# Side-chain swaps in a minibinder against a bacterial iron transporter

The starting design was a helical minibinder of 78 residues, set against an iron transporter from Gammaproteobacteria.

Target sequence, possibly one domain of the protein: MKYLKLGLLSAFSSLLPTMVSAADVEIGTVEQAGMEIVAVYIQPVTMAPMLPGGSNEADIHLEADIHALKDNQHGFSEGDWVPYLGIAYTINKVGSDWSTTGSFMPMVASDGPHYARNIKLDGAGKYTLRYNISPPPFNGLYRHTDKETGVVDWWQPFDLEWNFTYVGIGKKGGY

Starting binder sequence: MIRRLIREIRRELEELREQYPDNEVIRHFLLLYGGEDAEYDEDDAGEVEELAEYLADSGDPADRKVAAIILRQLERFR

Here is the predicted structure of the unmutated complex.
């Protein structure tokens, strides 16, 4: 990444580019419905097409990173990104009547596809984050149902909830 | 000046982390602030002051110590 900055960069194994990416703030991780579901945010990013609400006014890029577990029963292999999910979020500031709600869009970054949205928060403080996750058929994914190639029926939508403390995004740079 | 403010806060939080290694505020501040490429301005000082005001009333003693560090450093850099 920054071998251009200098002479810092000779060939060594610790030249891992991940050191220049935005810092990931993990809110929480759950295993459910054959998936590992990680709630995480980074500093806001720019996208195409532009997300509704404009990315320049956002405080965080909130992500739902969702990959199939080894025991997934819907035809995904361990580690596969799970496509066609519907993900709605709700954020409330603890001790306030401030809240925001919306849905994630699928998108792709240099490290792969994910669900995310740029979000404006209400300053430093403690927040409650809720995801509502709907299964792929709600967004048009079909499954086989025959005895030889079929997979089990889909799960019902479910909610996940976490708390986090937002300390400001810190202006790491790196859009 | 703001960059030095952030650097001094980070220094004290790194010391405090030894006593409170699992405190969320310390971990996230050290993760998010003070990057080599970061450019800070007066809005960042305001954001850090808002953080301290929120933390000053926390039930978590580590948070209150973070607030005290930030407020002291802001006084020194005014």
């Amino acid at each position: 990444m920054k071998y251009l900055k200098l002479g810092l960069l000779s060939a060594f194994s610790s030249l891992l580019p991940t050191m220049v990416s935005a810092a990931d703030v993990e809110i929480g991780t759950v295993e459910q419905a054959g998936m590992e579901i990680v709630a995480v945010y980074i500093q806001p990013v720019t996208m195409a097409p532009m997300l509704p609400g404009g990315s320049n006014e956002a405080d965080i890029h909130l992500e739902a990173d969702i990959h199939a577990l080894k025991d997934n029963q819907h035809g995904f292999s361990e580690g596969d990104w799970v496509p066609y999910l519907g993900i709605a979020y709700t954020i409330n500031k603890v001790g306030s009547d401030w809240s925001t709600t919306g849905s994630f869009m699928p998108m792709v970054a240099s490290d792969g596809p994910h669900y995310a949205r740029n979000i404006k928060l209400d300053g430093a403080g403690k927040y409650t984050l809720r995801y509502n996750i709907s299964p792929p058929p709600f967004n048009g994914l079909y499954r086989h149902t025959d005895k030889e190639t079929g997979v089990v029926d889909w799960w019902q939508p479910f909610d996940l909830e976490w708390n986090f403390t937002y300390v400001g995004i810190g202006k790491k740079g790196g859009y | 000046m703001i960059r030095r403010l952030i650097r001094e806060i980070r220094r004290e939080l790194e010391e405090l982390r030894e006593q409170y290694p699992d405190n969320e505020v310390i971990r996230h501040f050290l993760l998010l602030y003070g990057g080599e490429d970061a450019e800070y301005d007066e809005d960042d000082a305001g954001e850090v002051e808002e953080l301290a005001e929120y933390l000053a009333d926390s039930g978590d003693p580590a948070d209150r110590k973070v607030a005290a560090i930030i407020l002291r450093q802001l006084e020194r850099f005014r």

All structures and outcomes were computed predictions, and nothing was measured in a laboratory.

The binder's second helix lay against target Ala23, Val25, Thr165, Val167 and Ile169. The following loop ran along the target's Val167 to Lys171 stretch. The third helix met target Ala124 to Lys126 and Val167, and its Asp44 formed a salt bridge with target Lys171. Each variant was compared with the baseline, the best design up to that point.

Variant 1. Y33H replaced a binder loop tyrosine that hydrogen-bonded to the backbone of target Val167 and rested against Gly168 and Gly170. Predicted binding was weaker. The binder could not be placed reliably, but histidine may have been too short to reach the same backbone partner.

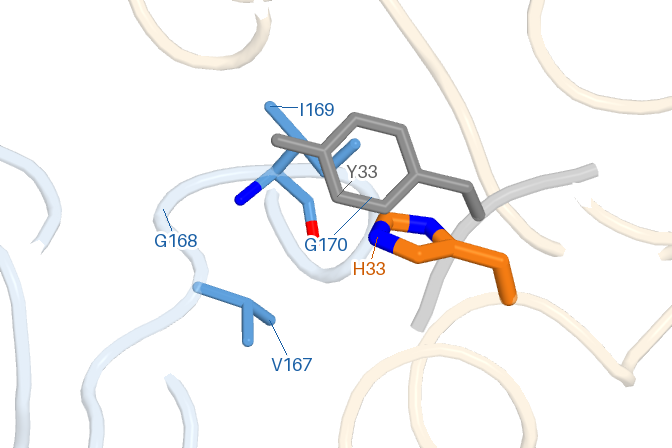
Y33H beside target Val167 to Gly170, with the old side chain in gray, the new one in orange and target residues in blue. Dashes in these pictures mark polar contacts in a single prediction; the text goes by what most predictions agree on, which may be fewer bonds.

Variant 2. L32H+Y54I changed binder Leu32, which touched target Val25 and Ile169, and binder Tyr54, which lay over target Gly125 and Lys126 and hydrogen-bonded to the latter's backbone. The pair was predicted to impair binding. No dependable model of the complex emerged, and the loss could not be assigned to either swap.

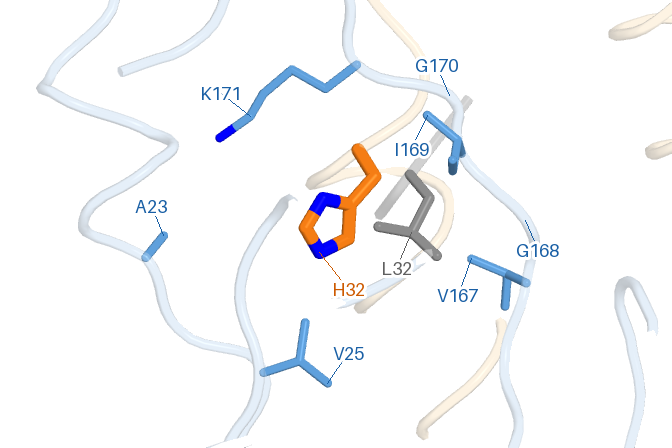
L32H near target Ala23, Val25 and Val167 to Lys171.

Variant 3. L51Q put an amide in the third helix, where binder Leu51 had contacted target Ala124 and Val167. Predicted binding was much weaker, and the binder's placement became uncertain. A polar group was probably costly to bury against these nonpolar side chains.

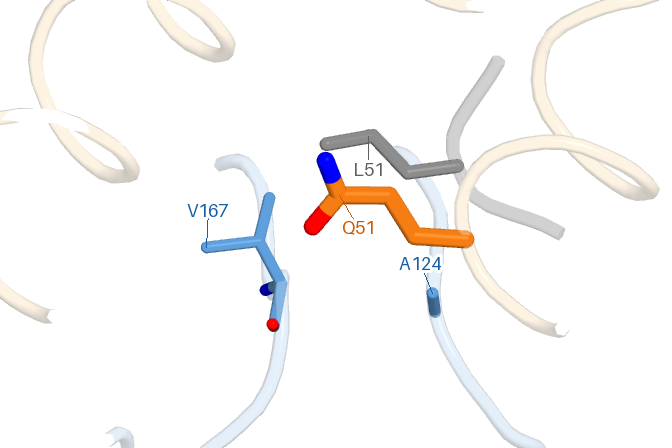
L51Q with target Ala124 and Val167.

Variant 4. L31D introduced an acid at binder Leu31, a second-helix residue touching target Ala23. The swap was predicted to diminish binding. New contacts could not be read with confidence, though aspartate's charge and poor helix-forming tendency were both plausible causes.

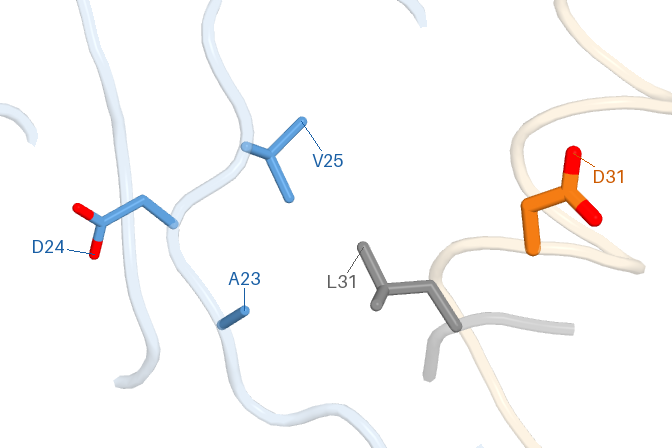
L31D next to target Ala23, Asp24 and Val25.

Variant 5. L32H, now alone, replaced the binder leucine lying against target Val25 and Ile169. It was predicted to impair binding severely and gave no reliable arrangement of the two chains. A polar ring likely suited this hydrophobic patch poorly. Why the loss had been milder alongside Y54I was unclear.

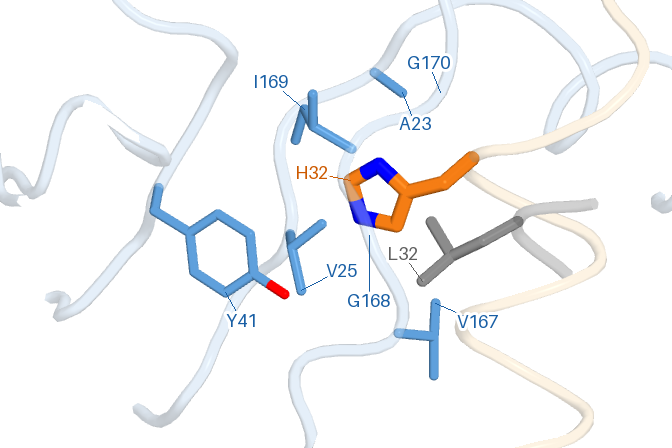
L32H among target residues including Val25, Tyr41, Val167 and Ile169.

Variant 6. Y54F removed the hydroxyl from binder Tyr54, which covered target Gly125 and Lys126 and hydrogen-bonded to the Lys126 backbone. Predicted binding was stronger, and this variant replaced the starting design as the baseline. Phenylalanine kept the packing without the hydrogen bond. The ring seemed to be the useful part, and the hydroxyl may not have repaid the cost of shedding its water.

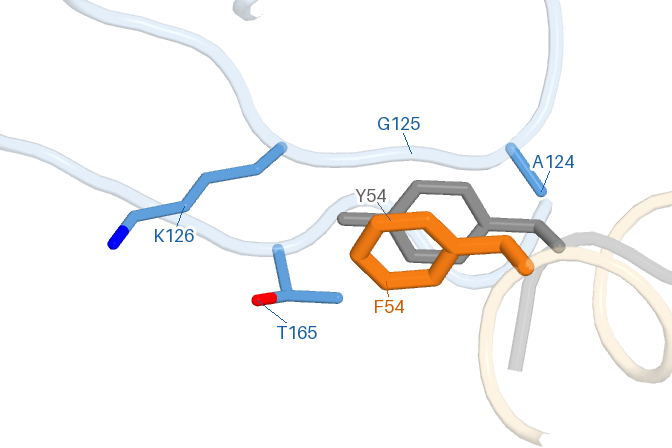
Y54F with target Ala124 to Lys126 and Thr165.

Variant 7. Y33H was made on the new baseline, where binder Tyr33 hydrogen-bonded to the target Val167 backbone and touched Val167, Gly168 and Gly170. Much weaker binding was predicted. His33 touched only target Ile169. Binder Glu47 gained a salt bridge to target Lys171, but binder Leu32 lost target Ile169, and binder Tyr40 lost its hydrogen bond to the target Gly170 backbone. The tyrosine apparently helped to position its neighbors as well as making its own contacts.

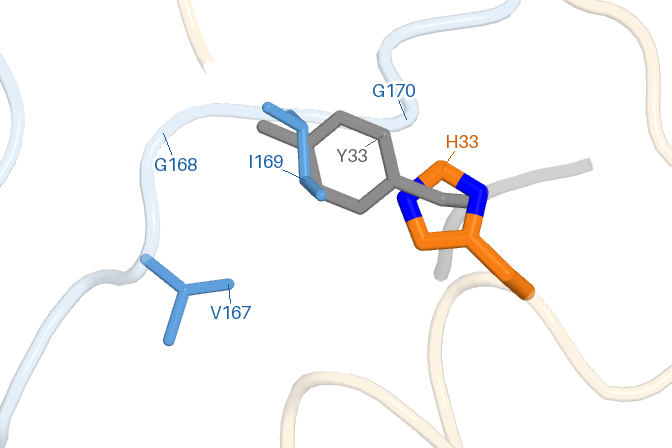
Y33H along target Val167, Gly168, Ile169 and Gly170.

Variant 8. H28V placed a smaller, nonpolar residue in the second helix, where binder His28 met target Val25 and Val167. This swap was predicted to improve binding and was carried forward. Val28 touched the same two valines, probably a better chemical match for it than for a polar ring. Elsewhere, binder Glu47 gained a hydrogen bond to the target Ile169 backbone, while binder Val25 and Leu32 lost touch with target Val167 and Ile169, respectively.

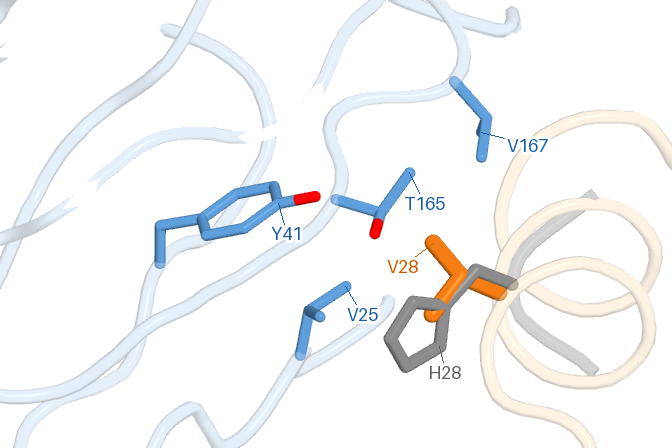
H28V with target Val25, Tyr41, Thr165 and Val167.

Variant 9. E47V replaced binder Glu47, a third-helix residue that hydrogen-bonded to the target Ile169 backbone and sat near the like charge of target Asp59. Predicted binding was far weaker. Val47 contacted target Gly168, binder Asp63 gained a salt bridge to target Lys126, and binder Ala38 parted from target Lys171. On this baseline, losing the hydrogen bond may have outweighed any relief from repulsion.

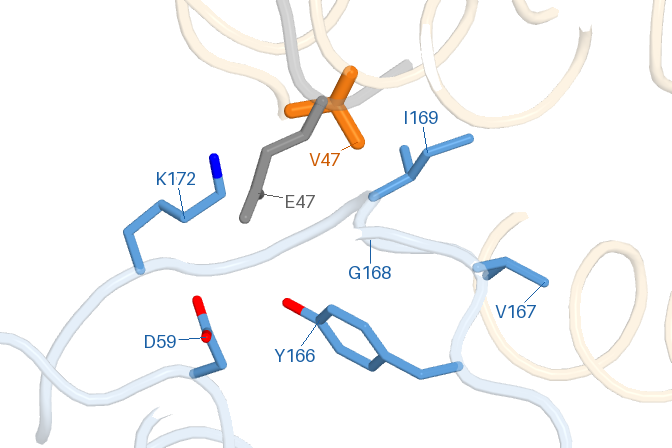
E47V near target Asp59, Tyr166 to Ile169 and Lys172.

Variant 10. E14K reversed the charge of binder Glu14, a first-helix residue with no consistent target contact. The reversal was predicted to diminish binding sharply. Lys14 had no regular target partner either, so the contacts did not explain the result.

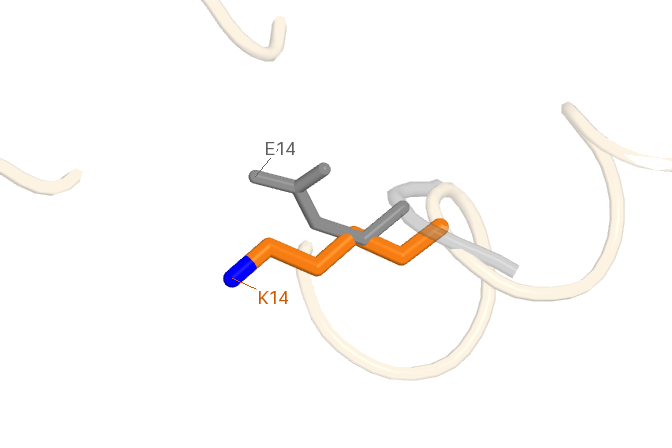
E14K, with no target residue near enough to be drawn.

Variant 11. E39D+Y40E altered two neighbors in the binder loop: Glu39, which only grazed target Lys171, and Tyr40, which leaned on it. Weaker binding was predicted. Asp39 brushed target Lys172, and Glu40 made no lasting contact. Loss of the ring against the lysine was a possible cause, although the swaps were not tested separately.

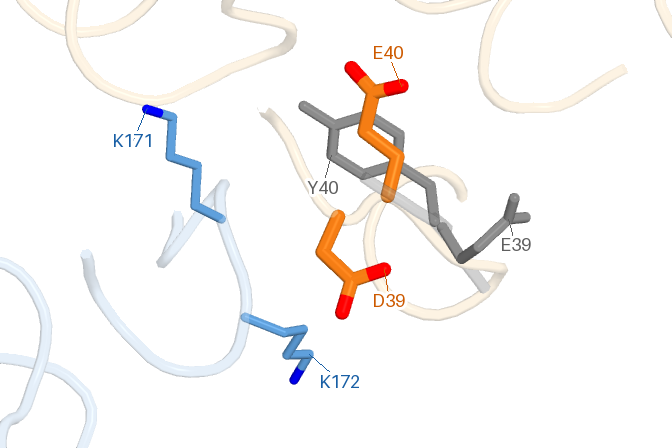
E39D+Y40E beside target Lys171 and Lys172.

Variant 12. L5A+E47V shortened binder Leu5, which had no regular target contact, and again replaced binder Glu47, hydrogen-bonded to the target Ile169 backbone and close to Asp59. Together the swaps were predicted to boost binding, and both entered the baseline. Val47 lay against target Val167 and Gly168, while Ala5, in the first helix, stayed out of the interface. Binder Arg27 and Glu50 gained hydrogen bonds to the backbones of target Glu26 and Ala124, respectively. Binder Leu32 regained target Ile169, and binder Tyr33 lost target Gly168. Because E47V alone had been strongly unfavorable, its effect evidently depended on position 5. The smaller residue there may have let the helices settle in a way that suited valine.

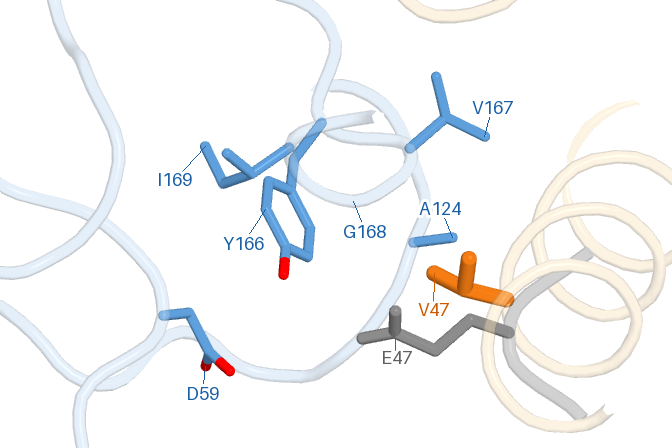
E47V with target Asp59, Ala124 and Tyr166 to Ile169.

Variant 13. V28A trimmed binder Val28, which now touched target Val25. Predicted binding became much weaker, with no trustworthy placement of the binder. Alanine was probably too small for a space that histidine had filled adequately and valine better.

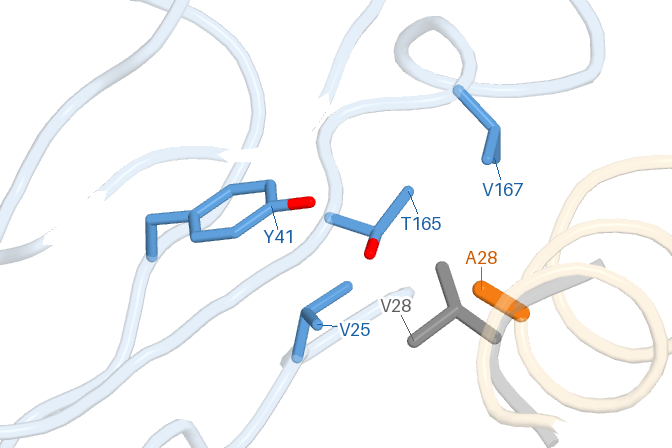
V28A near target Val25, Tyr41, Thr165 and Val167.

Variant 14. L51M exchanged binder Leu51, in contact with target Val167, for a longer, unbranched side chain. It was predicted to impair binding greatly. Met51 kept target Val167 and reached Ala124 and Gly125, but binder Tyr40 lost target Lys171, and the salt bridge from binder Asp44 moved from that lysine to Lys172. Taken with L51Q, this suggested that leucine's shape mattered as well as its hydrophobicity.

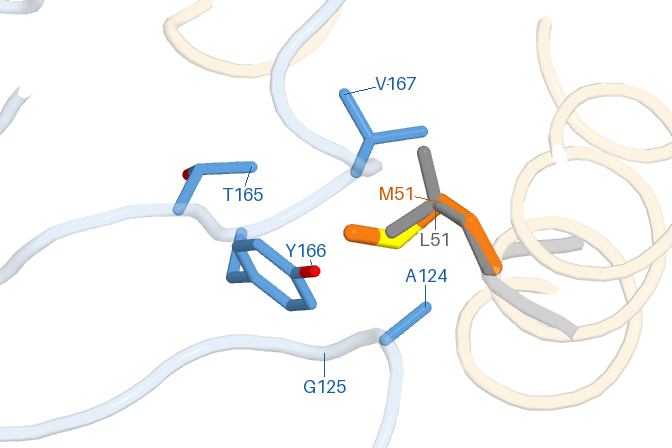
L51M with target Ala124, Gly125 and Thr165 to Val167.

Variant 15. L31Y put an aromatic ring at binder Leu31, which by now rested on target Val25. The prediction was for weaker binding. Tyr31 instead met target Ala23 and Asp24, hydrogen-bonding to the Asp24 backbone. Binder Val25 gained contact with target Thr165, and binder Leu32 formed a backbone-to-backbone hydrogen bond with target Lys171. However, binder Arg27 lost its bond to target Glu26, and binder Val47 left target Gly168. The new contacts seemed to be worth less than those they displaced.

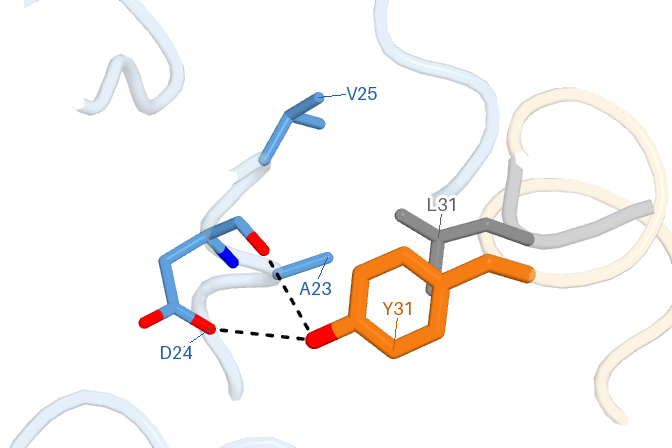
L31Y beside target Ala23, Asp24 and Val25.

Variant 16. E50N substituted a shorter, neutral residue for binder Glu50, which lay against target Gly123 and Ala124 and hydrogen-bonded to the Ala124 backbone. The swap was predicted to diminish binding markedly. Asn50 scarcely reached target Ala124, and binder Arg27 and Val47 lost their links to target Glu26 and Gly168. Glutamate's reach, its charge or both were probably needed.

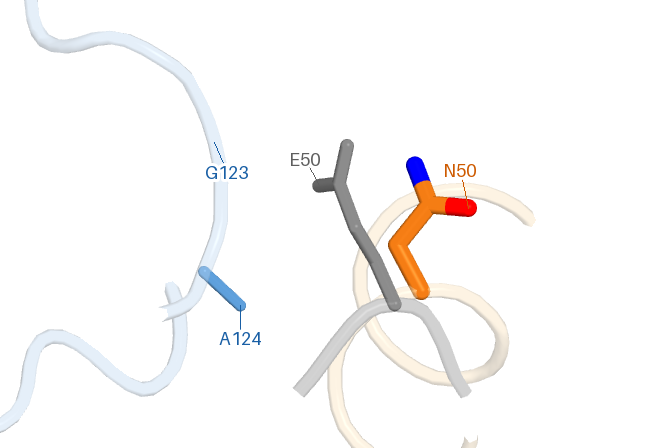
E50N next to target Gly123 and Ala124.

Variant 17. E24Q+E50S neutralized two binder acids. Glu24 had touched target Phe164 and Thr165, hydrogen-bonding to both the backbone and side chain of Thr165, while Glu50 had engaged target Gly123 and Ala124. Predicted binding was far weaker, and the binder shifted on the target. Gln24 only skimmed target Asn163 to Thr165, Ser50 hardly met target Ala124, and the links to target Glu26 and Gly168 disappeared again. Two polar anchors seemed to have been released at once, so their separate contributions were unknown.

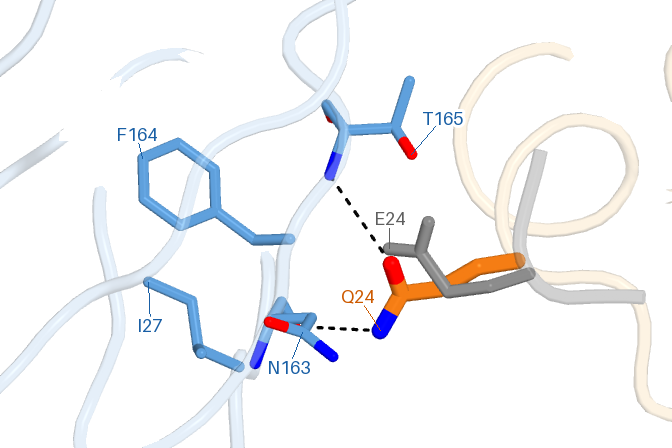
E24Q with target Ile27 and Asn163 to Thr165.

Variant 18. E50R placed a long, positive side chain where binder Glu50 touched target Gly123 and hydrogen-bonded to the Ala124 backbone. It was predicted to impair binding heavily. Arg50 found no stable target partner, and binder Arg27 and Val47 once more lost target Glu26 and Gly168. Length alone was apparently insufficient, perhaps because the site called for a hydrogen-bond acceptor and arginine's side chain is a donor.

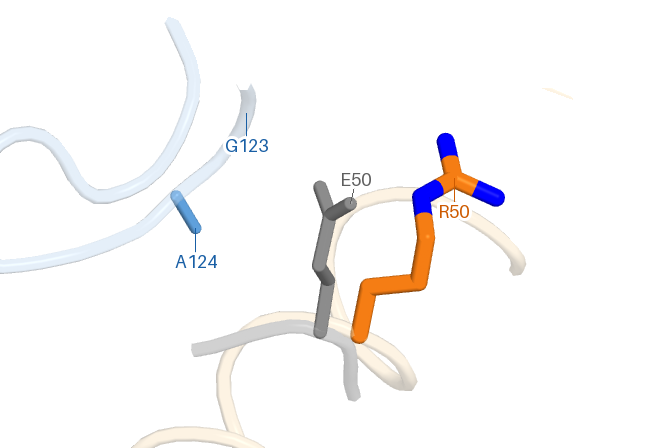
E50R near target Gly123 and Ala124.

The best design overall was variant 12, which carried L5A+H28V+E47V+Y54F relative to the start. Its predicted binding was much stronger than that of the starting design, and its interface was modelled with confidence.

Final binder sequence: MIRRAIREIRRELEELREQYPDNEVIRVFLLLYGGEDAEYDEDDAGVVEELAEFLADSGDPADRKVAAIILRQLERFR

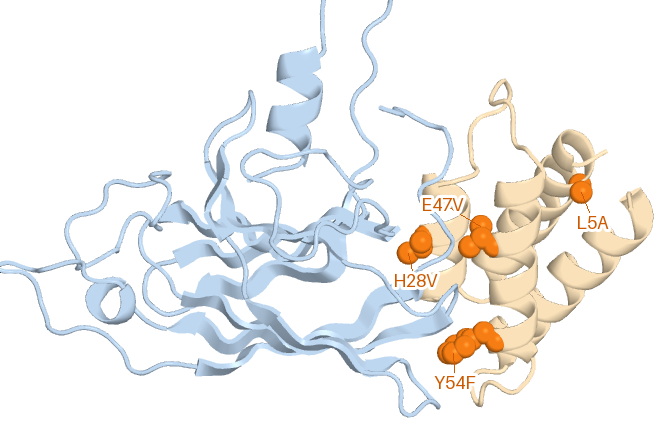
The whole final complex, with the target in pale blue, the binder in pale orange and side chains that differ from the start as orange spheres.

Against this target, the predictions favored a center of branched, nonpolar side chains. Binder Val28, Leu31, Leu32 and Leu51 covered the patch formed by target Val25, Val167 and Ile169. Binder Val47 joined them, but was favorable only in company with Ala5. Over target Gly125 and Lys126, phenylalanine was preferred to tyrosine at binder position 54.

Around that center, the favored design hydrogen-bonded to the target's backbone: binder Tyr33 to target Val167, binder Glu50 to target Ala124, binder Glu24 to target Thr165 and binder Arg27 to target Glu26. Single swaps supported the choice of Tyr33 and Glu50 most directly. Binder Ala38 and Tyr40 flanked target Lys171, which paired with binder Asp41 and Asp44, while binder Asp63 paired with target Lys126. These aspartates were never varied, so their value remained an inference.

The predictions disfavored polar residues in the nonpolar center and side chains of a different size or shape there, such as alanine at binder position 28, tyrosine at 31 or methionine at 51. They also argued against histidine at 33, lysine at 14, the E39D+Y40E pair and every tested replacement of binder Glu50.